# A helical minibinder on the loops of PurS

The surface our binder covers is formed mostly by two neighboring loops, with a little helix and strand at their edges. It offers hydrophobic patches, asparagine side chains that can exchange hydrogen bonds, and an arginine toward one side. It belongs to PurS, an archaeal subunit of phosphoribosylformylglycinamidine synthase.

Here is the target sequence: MARASNGKFLVQVIIENKPYINDPEGETIHRDLVVKGGYSDVKAVRSAKMLKMTVNAGSEKEAEKTVQKLCEELRIFNPVVSNCTIKAQKAD

We start from this 88-residue minibinder: SVEFLIEGAENPIEQLQRVIDHYDEKLQEAVDEGDKDKFAYYLNESQSAFIEAQAIVIEEGGEEEIEEAKELIDEAEERQGALLERLQ

A model of the two together, with the target as the first chain:
């Protein structure tokens, strides 16, 4: 059955290592730039990768399900050591 | 880029295996040294390299090679988790 595929959505996929894994880039930014720059109230910095996927879909929920499924099937991140967070919005 | 790791490999599965072996070695070195920053560096590098090697398998291989690649990567990622536990 054909369904209306009349929306375009930006799906953000944020991939970050689990908290107990060191993050040298985040530590360098925190220690050497942020704290030394006078922002000692910032207590930690962690880095993450963001993938931006443009998805044709009938709804935000449909776009999220498509991306969730591909993330599970295609090994675009390592689930043993990383977490993946997915958020869809209407495309600009 | 994984180009230097796969030079001379005869097929995409061999290329993937060489990439896996390289990062197994580097992560083991980090564990042996107790070097958590080195471990994180090579862990992150391996994720990009596995994506690149898997893409070659998908482009050049058949359905059987694609499934084999997934299994090899799953096993490598489980070994990475085990190494991480030793480092902790």
């Amino acid at each position: 059955m054909a369904r209306a595929s009349n929306g375009k959505f930006l799906v953000q996929v944020i991939i970050e290592n689990k908290p107990y894994i060191n993050d040298p880039e985040g530590e360098t930014i925190h220690r050497d730039l942020v704290v030394k720059g006078g922002y000692s109230d910032v207590k930690a910095v962690r880095s993450a990768k963001m993938l931006k996927m443009t998805v044709n879909a009938g709804s935000e929920k449909e776009a999220e399900k498509t991306v969730q499924k591909l993330c599970e099937e295609l090994r675009i991140f390592n689930p043993v050591v990383s977490n993946c967070t997915i958020k869809a919005q209407k495309a600009d | 880029s994984v180009e230097f790791l796969i030079e001379g490999a005869e097929n995409p599965i061999e290329q993937l295996q060489r990439v896996i072996d390289h990062y197994d070695e580097k992560l083991q070195e980090a564990v042996d040294e107790g070097d958590k920053d080195k471990f994180a560096y090579y862990l992150n590098e391996s994720q990009s390299a596995f994506i690149e090697a898997q893409a070659i398998v998908i482009e050049e291989g058949g359905e059987e090679e694609i499934e084999e690649a997934k299994e090899l990567i799953d096993e490598a990622e489980e070994r990475q988790g085990a190494l991480l536990e030793r480092l902790q």

The structures and binding outcomes are all predictions, with no experimental affinity data behind them. A script chooses the substitutions, and each candidate is built from and compared with the best design so far, which we call the template.

Broadly, the binder's third helix lies along the target loop from Tyr20 to Asp23, and its fourth helix along the target loop from Arg75 to Val81.

## The Asn22 loop and the margins

We begin with histidine in place of Lys36, tyrosine in place of Ala40 and glycine in place of Gln88. Lys36 and Ala40 rest against target Asn22, Ala40 also meets target Pro24, and the terminal Gln88 grazes target Tyr20. Predicted affinity is lower, and no reliable complex emerges. A tyrosine may be too large for the alanine's space, although the other substitutions could contribute.

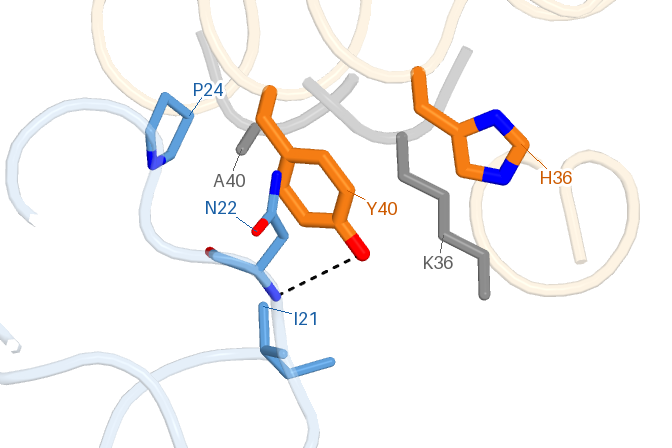
Tyrosine in place of Ala40 and histidine in place of Lys36 near target Ile21, Asn22 and Pro24, with old side chains gray, new ones orange and target residues blue. In every panel, a dashed line is a polar contact in that particular model; the text follows the consensus of the predictions, so the two can differ.

Next come proline in place of Glu10, in a binder loop, and glutamine in place of Glu78, on the fourth helix. Neither original residue has a lasting contact with the target. The candidate ranks about the same. Gln78 only brushes target Val80, so both positions seem peripheral, and we keep the template.

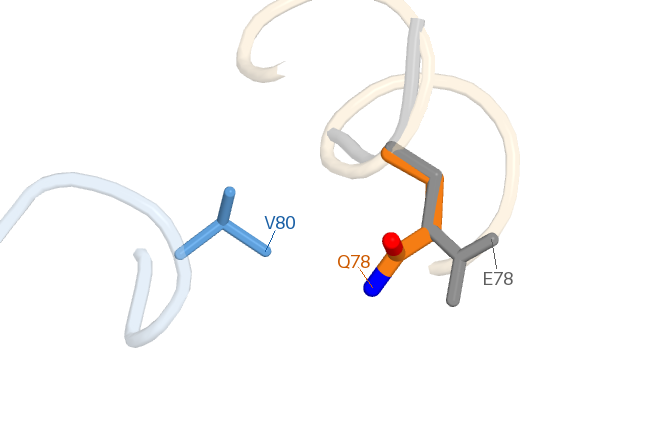
Glutamine in place of Glu78 beside target Val80.

## The middle of the site and its flanks

Now take glutamine in place of Glu77 and tryptophan in place of Gly81. Glu77 forms a salt bridge with target Arg75 and leans on target Asn78, while Gly81 lightly touches target Val80. This is expected to be a much weaker binder, and its placement is uncertain. Losing the charge may matter, as may forcing a large ring where there was no side chain.

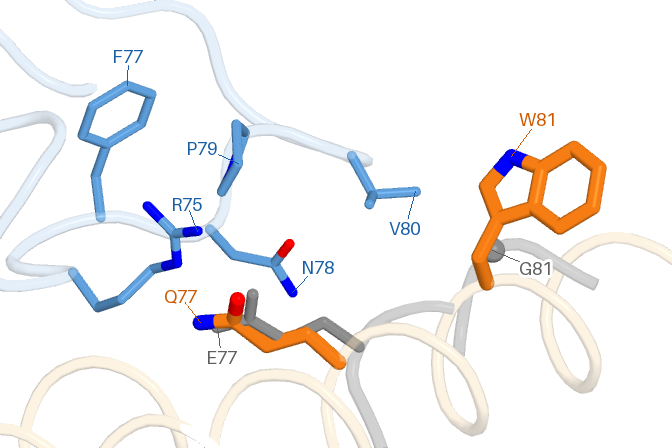
Glutamine in place of Glu77 and tryptophan in place of Gly81, facing target Arg75, Asn78 and Val80.

Suppose we put tyrosine in place of each of Lys36, Ala40 and Leu84. The first two lie against the target's Asn22 loop, and Leu84 covers target Tyr20 and Ile21. The candidate ranks far worse, with no dependable binding geometry. Three rings around one loop plausibly crowd it.

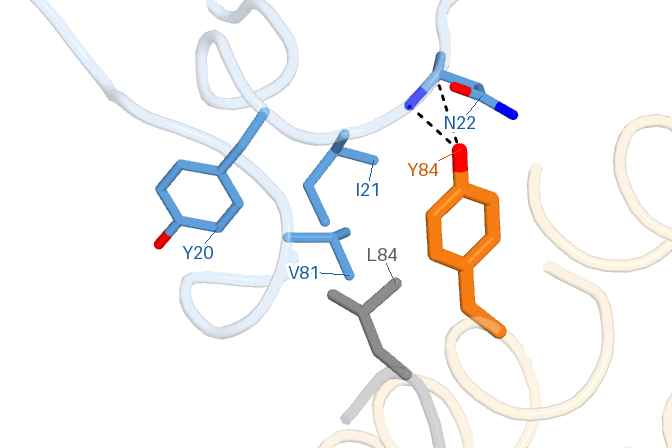
Tyrosine in place of Leu84 near target Tyr20, Ile21, Asn22 and Val81.

Consider methionine in place of Leu43, which sits on target Ile21 and Val81, with aspartate in place of Glu77, the partner of target Arg75 and Asn78. Predicted affinity falls, and the binder finds no settled position. Methionine may fit the hydrophobic patch less snugly, or the shorter acid may fail to reach the arginine.

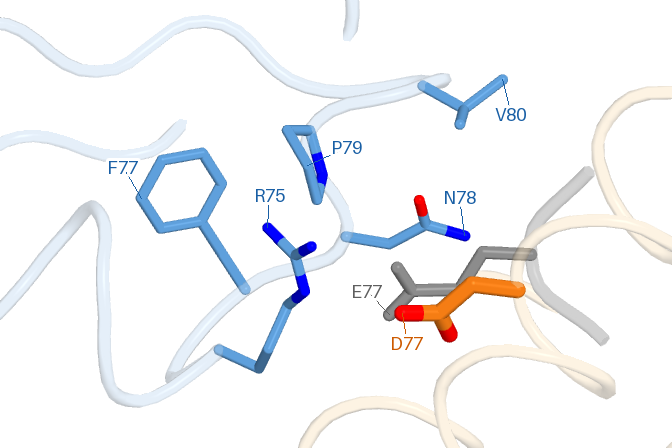
Aspartate in place of Glu77 opposite target Arg75, Phe77 and Asn78.

Another candidate has glutamate in place of each of Gln54, Asp74 and Gln80. Gln54 skims target Leu74 and Arg75, Asp74 makes a salt bridge to that arginine, and Gln80 hydrogen-bonds to target Asn78. It ranks worse, and the modelled complex is unreliable. Perhaps the new charges are costly to bury, or the longer acid at 74 is poorly aligned.

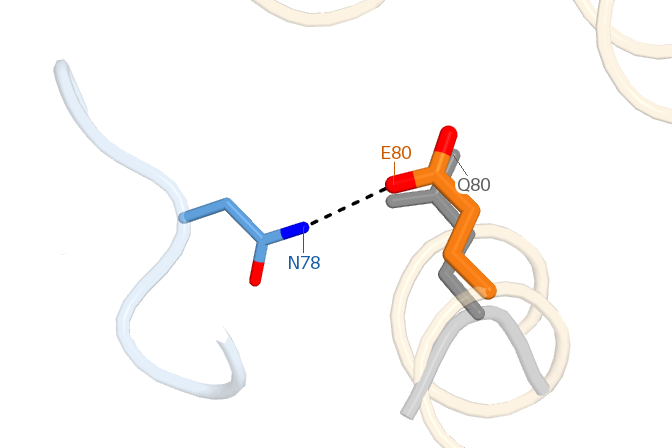
Glutamate in place of Gln80 next to target Asn78.

## The hydrophobic ends

Now we have alanine in place of Gly8, phenylalanine in place of Gln54 and alanine in place of Leu84. Gly8, in the first helix, has no steady target contact. Gln54 just reaches target Leu74 and Arg75, and Leu84 lies on target Tyr20 and Ile21. Predicted affinity is much higher, and this becomes the template.

Phe54 settles against target Leu74 and Arg75, while Ala84 only grazes the leucine's former partners. The binder's Lys70 now rests on target Arg75, and its Gln88 on target Tyr20. Binder Glu77 loses its salt bridge, and binder Gln47 leaves target Asn78. A ring at one end and less bulk at the other may seat the helices better. Ala8 still makes no contact but could steady its helix, and we cannot divide the credit.

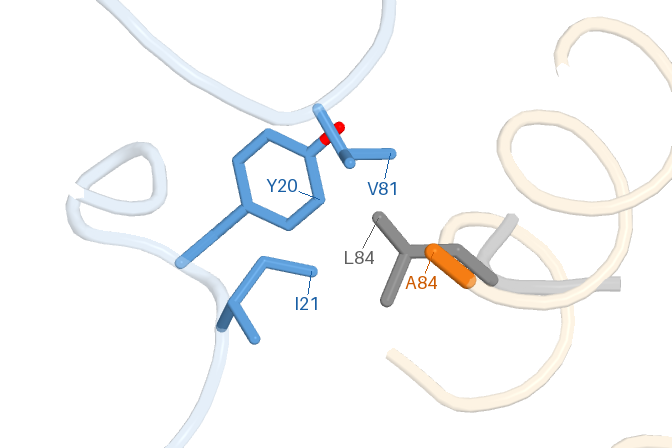
Alanine in place of Leu84 beside target Tyr20, Ile21 and Val81.

## Across the two loops

On this template we try alanine in place of Gln47, tyrosine in place of Ile73 and aspartate in place of Glu77. The original residues respectively hydrogen-bond to target Ser82, lie against target Arg75 and touch target Asn78. The result ranks far worse. Tyr73 keeps the arginine contact and Asp77 adds a backbone hydrogen bond with Asn78, but Ala47 loses touch with the target. Binder Asn44 also loses its hydrogen bond to target Asn17, and binder Lys70 leaves the arginine. The lost polar anchors on the third helix probably outweigh the gain.

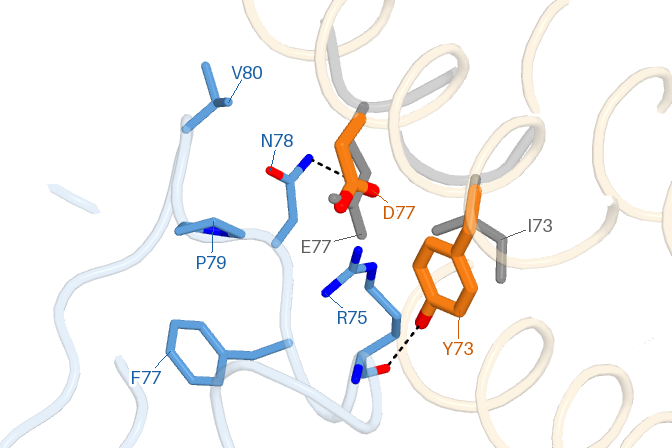
Aspartate in place of Glu77 and tyrosine in place of Ile73, opposite target Arg75 and Asn78.

What about glutamate in place of Asp37 and leucine in place of Glu77? Asp37 hydrogen-bonds to target Asn22 and sits against target Pro24, and Glu77 meets target Asn78. We expect a much weaker binder, with no clear placement. The longer acid may overshoot its partner, and branched leucine may fit the polar asparagine poorly.

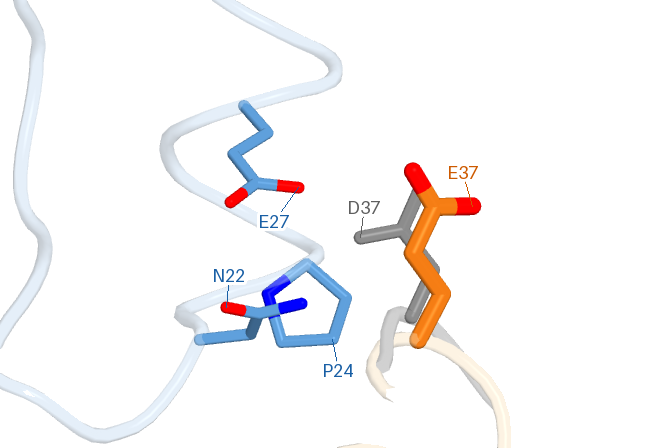
Glutamate in place of Asp37 near target Asn22, Pro24 and Glu27.

The following candidate puts tyrosine in place of Asp37, at target Asn22 and Pro24, and glutamate in place of Lys70, which lies along target Arg75. Predicted affinity drops sharply, and the complex is too uncertain to interpret. An acid near arginine looks attractive on paper, but any benefit may be swamped by replacing the compact aspartate with a ring.

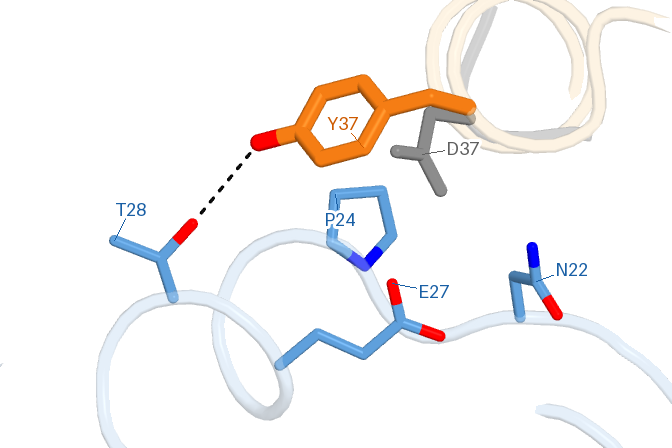
Tyrosine in place of Asp37 near target Asn22, Pro24, Glu27 and Thr28.

Now take serine in place of that same hydrogen-bonding Asp37, with glutamine in place of Glu78, which brushes target Val80. This ranks far worse. Ser37 makes no hydrogen bond and only skims the target, while Gln78 behaves much as before. Binder Leu43 slips off target Ile21, though binder Gln47 regains target Asn78. Since Gln78 appeared harmless earlier, suspicion falls on the serine. Aspartate seems to have the reach and chemistry that Asn22 needs.

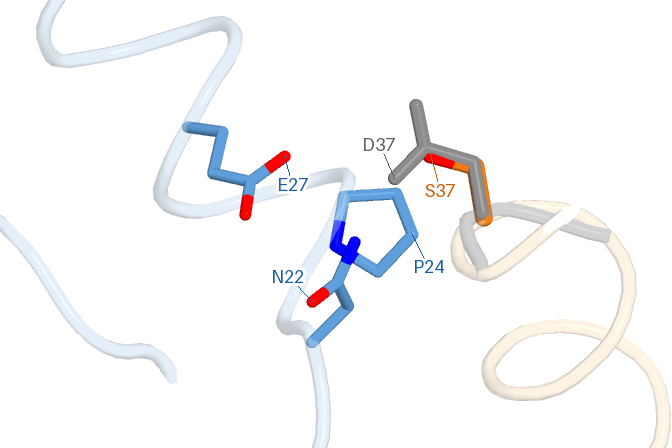
Serine in place of Asp37 near target Asn22, Pro24 and Glu27.

Next is leucine in place of Phe39, which lightly touches target Ile21, and proline in place of Glu77, against target Asn78. A much weaker binder is predicted, without a trustworthy complex. Proline lacks the backbone hydrogen a helix relies on, so it could distort the fourth helix, and losing the ring might loosen the binder's own packing.

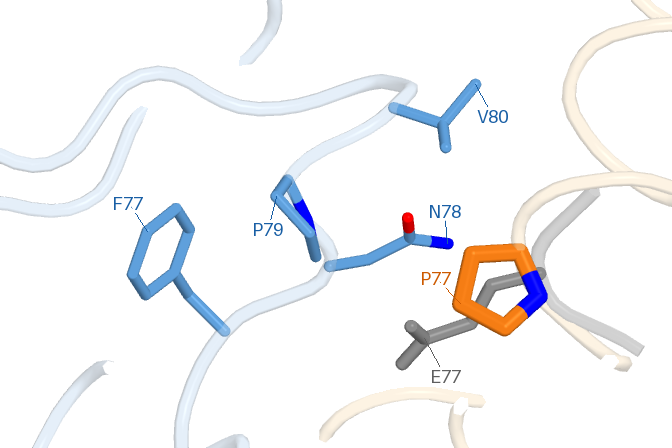
Proline in place of Glu77 facing target Phe77, Asn78, Pro79 and Val80.

## The nonpolar patches

Here we put tyrosine in place of Leu43, over target Ile21 and Val81, and leucine in place of Phe54, over target Leu74 and Arg75. The candidate ranks far worse, and its position is unresolved. Tyrosine may overfill one patch while leucine covers too little of the other.

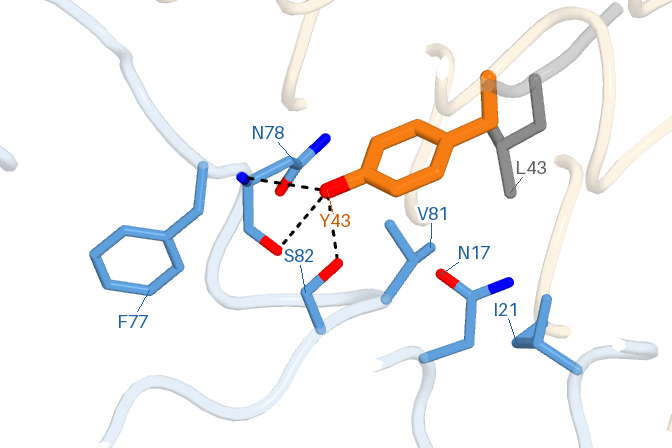
Tyrosine in place of Leu43 among target Asn17, Ile21, Asn78 and Val81.

Leucine in place of Phe54, again at target Leu74 and Arg75, now comes with tyrosine in place of Ala84, which grazes target Tyr20 and Ile21. Predicted affinity is far lower, with no convincing complex. Both candidates with Leu54 fare badly, as do both with Tyr84. That suggests a ring suits 54 and a small residue suits 84, though neither is tested alone.

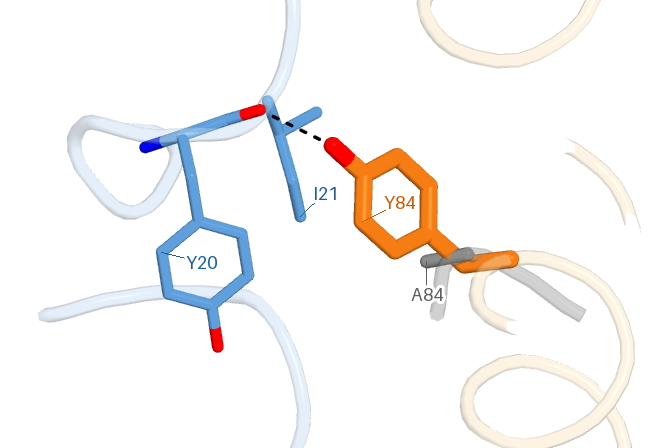
Tyrosine in place of Ala84 beside target Tyr20 and Ile21.

## Around Arg75, Asn78 and their neighbors

Consider histidine in place of Lys70, methionine in place of Ile73 and methionine in place of Glu77. The first two positions lie against target Arg75, the third against target Asn78. Predicted affinity is essentially unchanged, so the template stays. All three new residues touch the arginine, Met77 retains Asn78, and His70 hydrogen-bonds to the backbone of target Glu73. This edge apparently accepts different side chains, and position 77 can do without a charge.

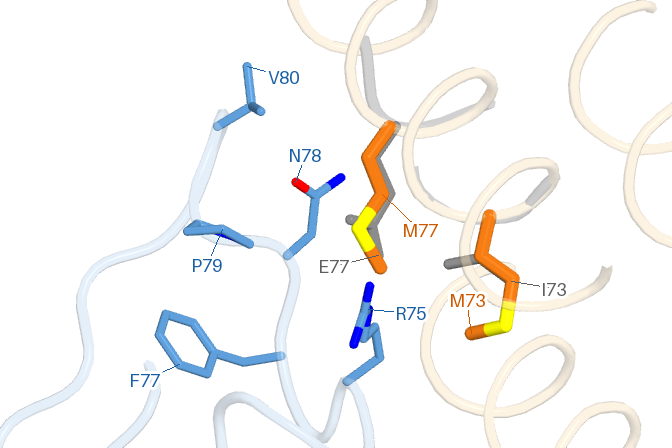
Methionine in place of both Glu77 and Ile73, opposite target Arg75 and Asn78.

Then we have alanine in place of Leu43, methionine in place of Asp74 and lysine in place of Glu78. Leu43 covers target Ile21 and Val81, Asp74 pairs with target Arg75, and Glu78 skims target Val80. The ranking is far worse. Ala43 scarcely reaches the valine, Met74 touches the arginine without a salt bridge, and Lys78 has no steady contact. Binder Lys70 trades the arginine for a salt bridge to target Glu73, and binder Gln47 and Ile51 pick up target Asn78 and Ile76. These gains evidently do not compensate, probably because a hydrophobic anchor and the Asp74 pairing are gone.

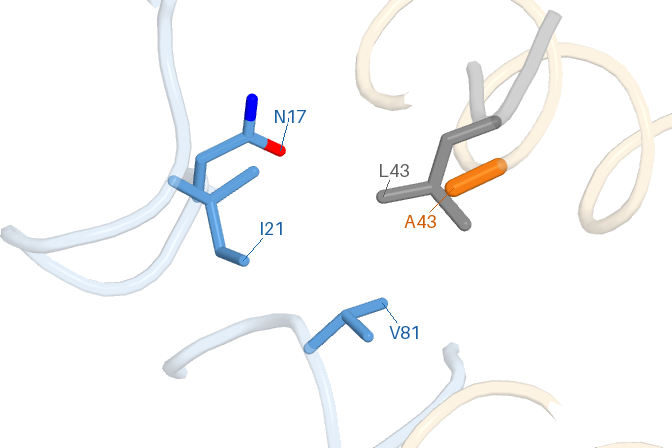
Alanine in place of Leu43 near target Asn17, Ile21 and Val81.

Now try serine in place of Ala40, which rests on target Asn22 and Pro24, and asparagine in place of Glu77, which rests on target Asn78. This is expected to be a stronger binder, and we adopt it as the template. Both positions keep their contacts, while Ser40 adds a hydrogen bond to the Asn22 backbone and Asn77 adds one to Asn78. Compact, neutral polar groups seem to satisfy these partners without crowding, though either could supply most of the gain. Binder Lys70 now brings its positive charge close to target Arg75, a possible small cost.

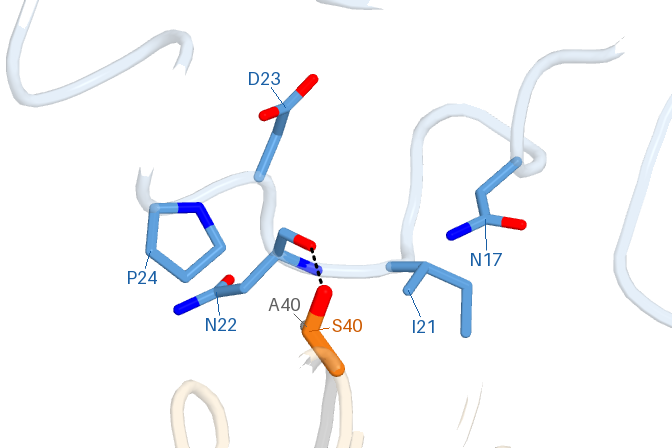
Serine in place of Ala40 beside target Ile21, Asn22, Asp23 and Pro24.

From there we put tryptophan in place of Asp74, serine in place of Asn77 and asparagine in place of Gln80. Asp74 holds the salt bridge to target Arg75, and the other two hydrogen-bond to target Asn78. Predicted affinity is much lower. Trp74 lies on target Pro79 and Val80 instead, and the shortened side chains only brush Asn78. Binder Lys70 and Gln88 gain backbone hydrogen bonds with target Arg75 and Tyr20, and the lysine's charge repulsion eases. Still, losing the central polar network probably costs more.

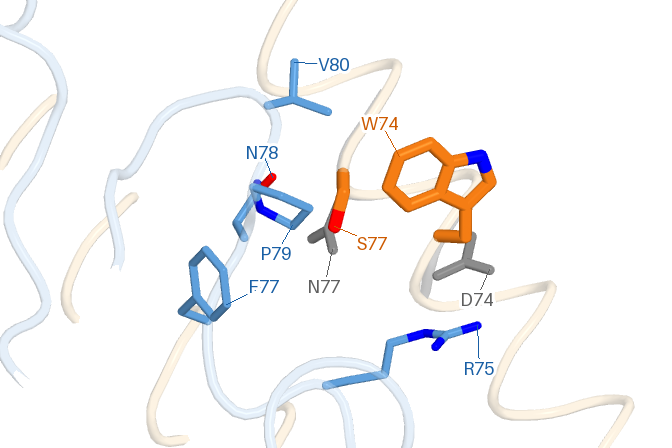
Serine in place of Asn77 and tryptophan in place of Asp74, facing target Arg75, Asn78, Pro79 and Val80.

Take histidine in place of Asn77, hydrogen-bonded to target Asn78, and valine in place of Gln88, which lies on target Tyr20. The candidate ranks level with the template, which we keep. Both new residues touch the same partners, but His77 lacks the hydrogen bond. That bond may be dispensable, or the ring or valine may make up for it.

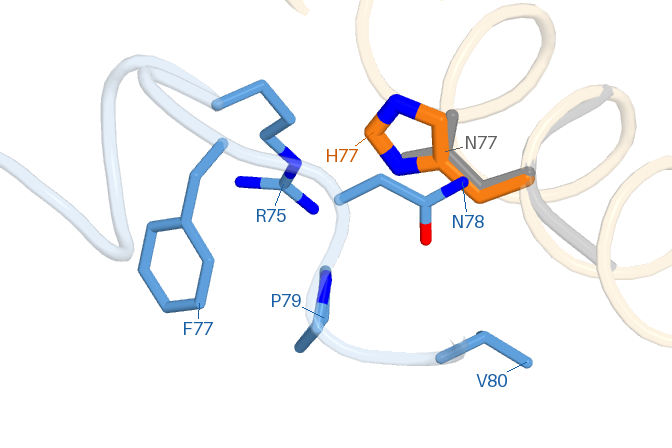
Histidine in place of Asn77 opposite target Phe77, Asn78 and Val80.

## The whole interface

The best design overall carries forward Ala8, Ser40, Phe54, Asn77 and Ala84. It ranks far better than the start, and its interface is predicted with confidence.

Its sequence is: SVEFLIEAAENPIEQLQRVIDHYDEKLQEAVDEGDKDKFSYYLNESQSAFIEAFAIVIEEGGEEEIEEAKELIDEANERQGALAERLQ

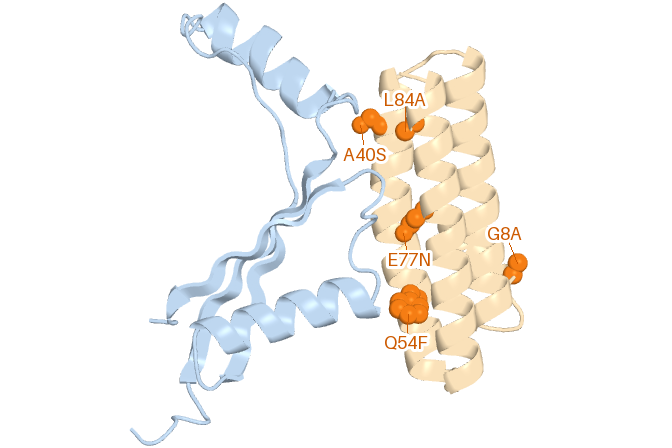
The final complex, with the target pale blue, the binder pale orange and the side chains that differ from the start as orange spheres.

So what does this target want? Substitutions always came in groups, so each preference is an inference. On the binder's third helix, the predictions favor aspartate at 37 and a small residue such as serine at 40, both hydrogen-bonding to target Asn22. They favor leucine at 43 over target Ile21 and Val81, and phenylalanine at 54 against target Leu74. Binder Asn44 and Gln47 supply hydrogen bonds to target Asn17 and Ser82.

On the fourth helix, the predictions favor aspartate at 74 for target Arg75, neutral amides at 77 and 80 for target Asn78, and alanine at 84. Position 77 also appears to tolerate methionine or histidine, and there is some freedom at 70, 73 and 88.

They argue against bulky rings at binder positions 37, 40, 43, 81 and 84, against proline within the fourth helix, and against giving up Asp37, Leu43 or Asp74 for contacts elsewhere.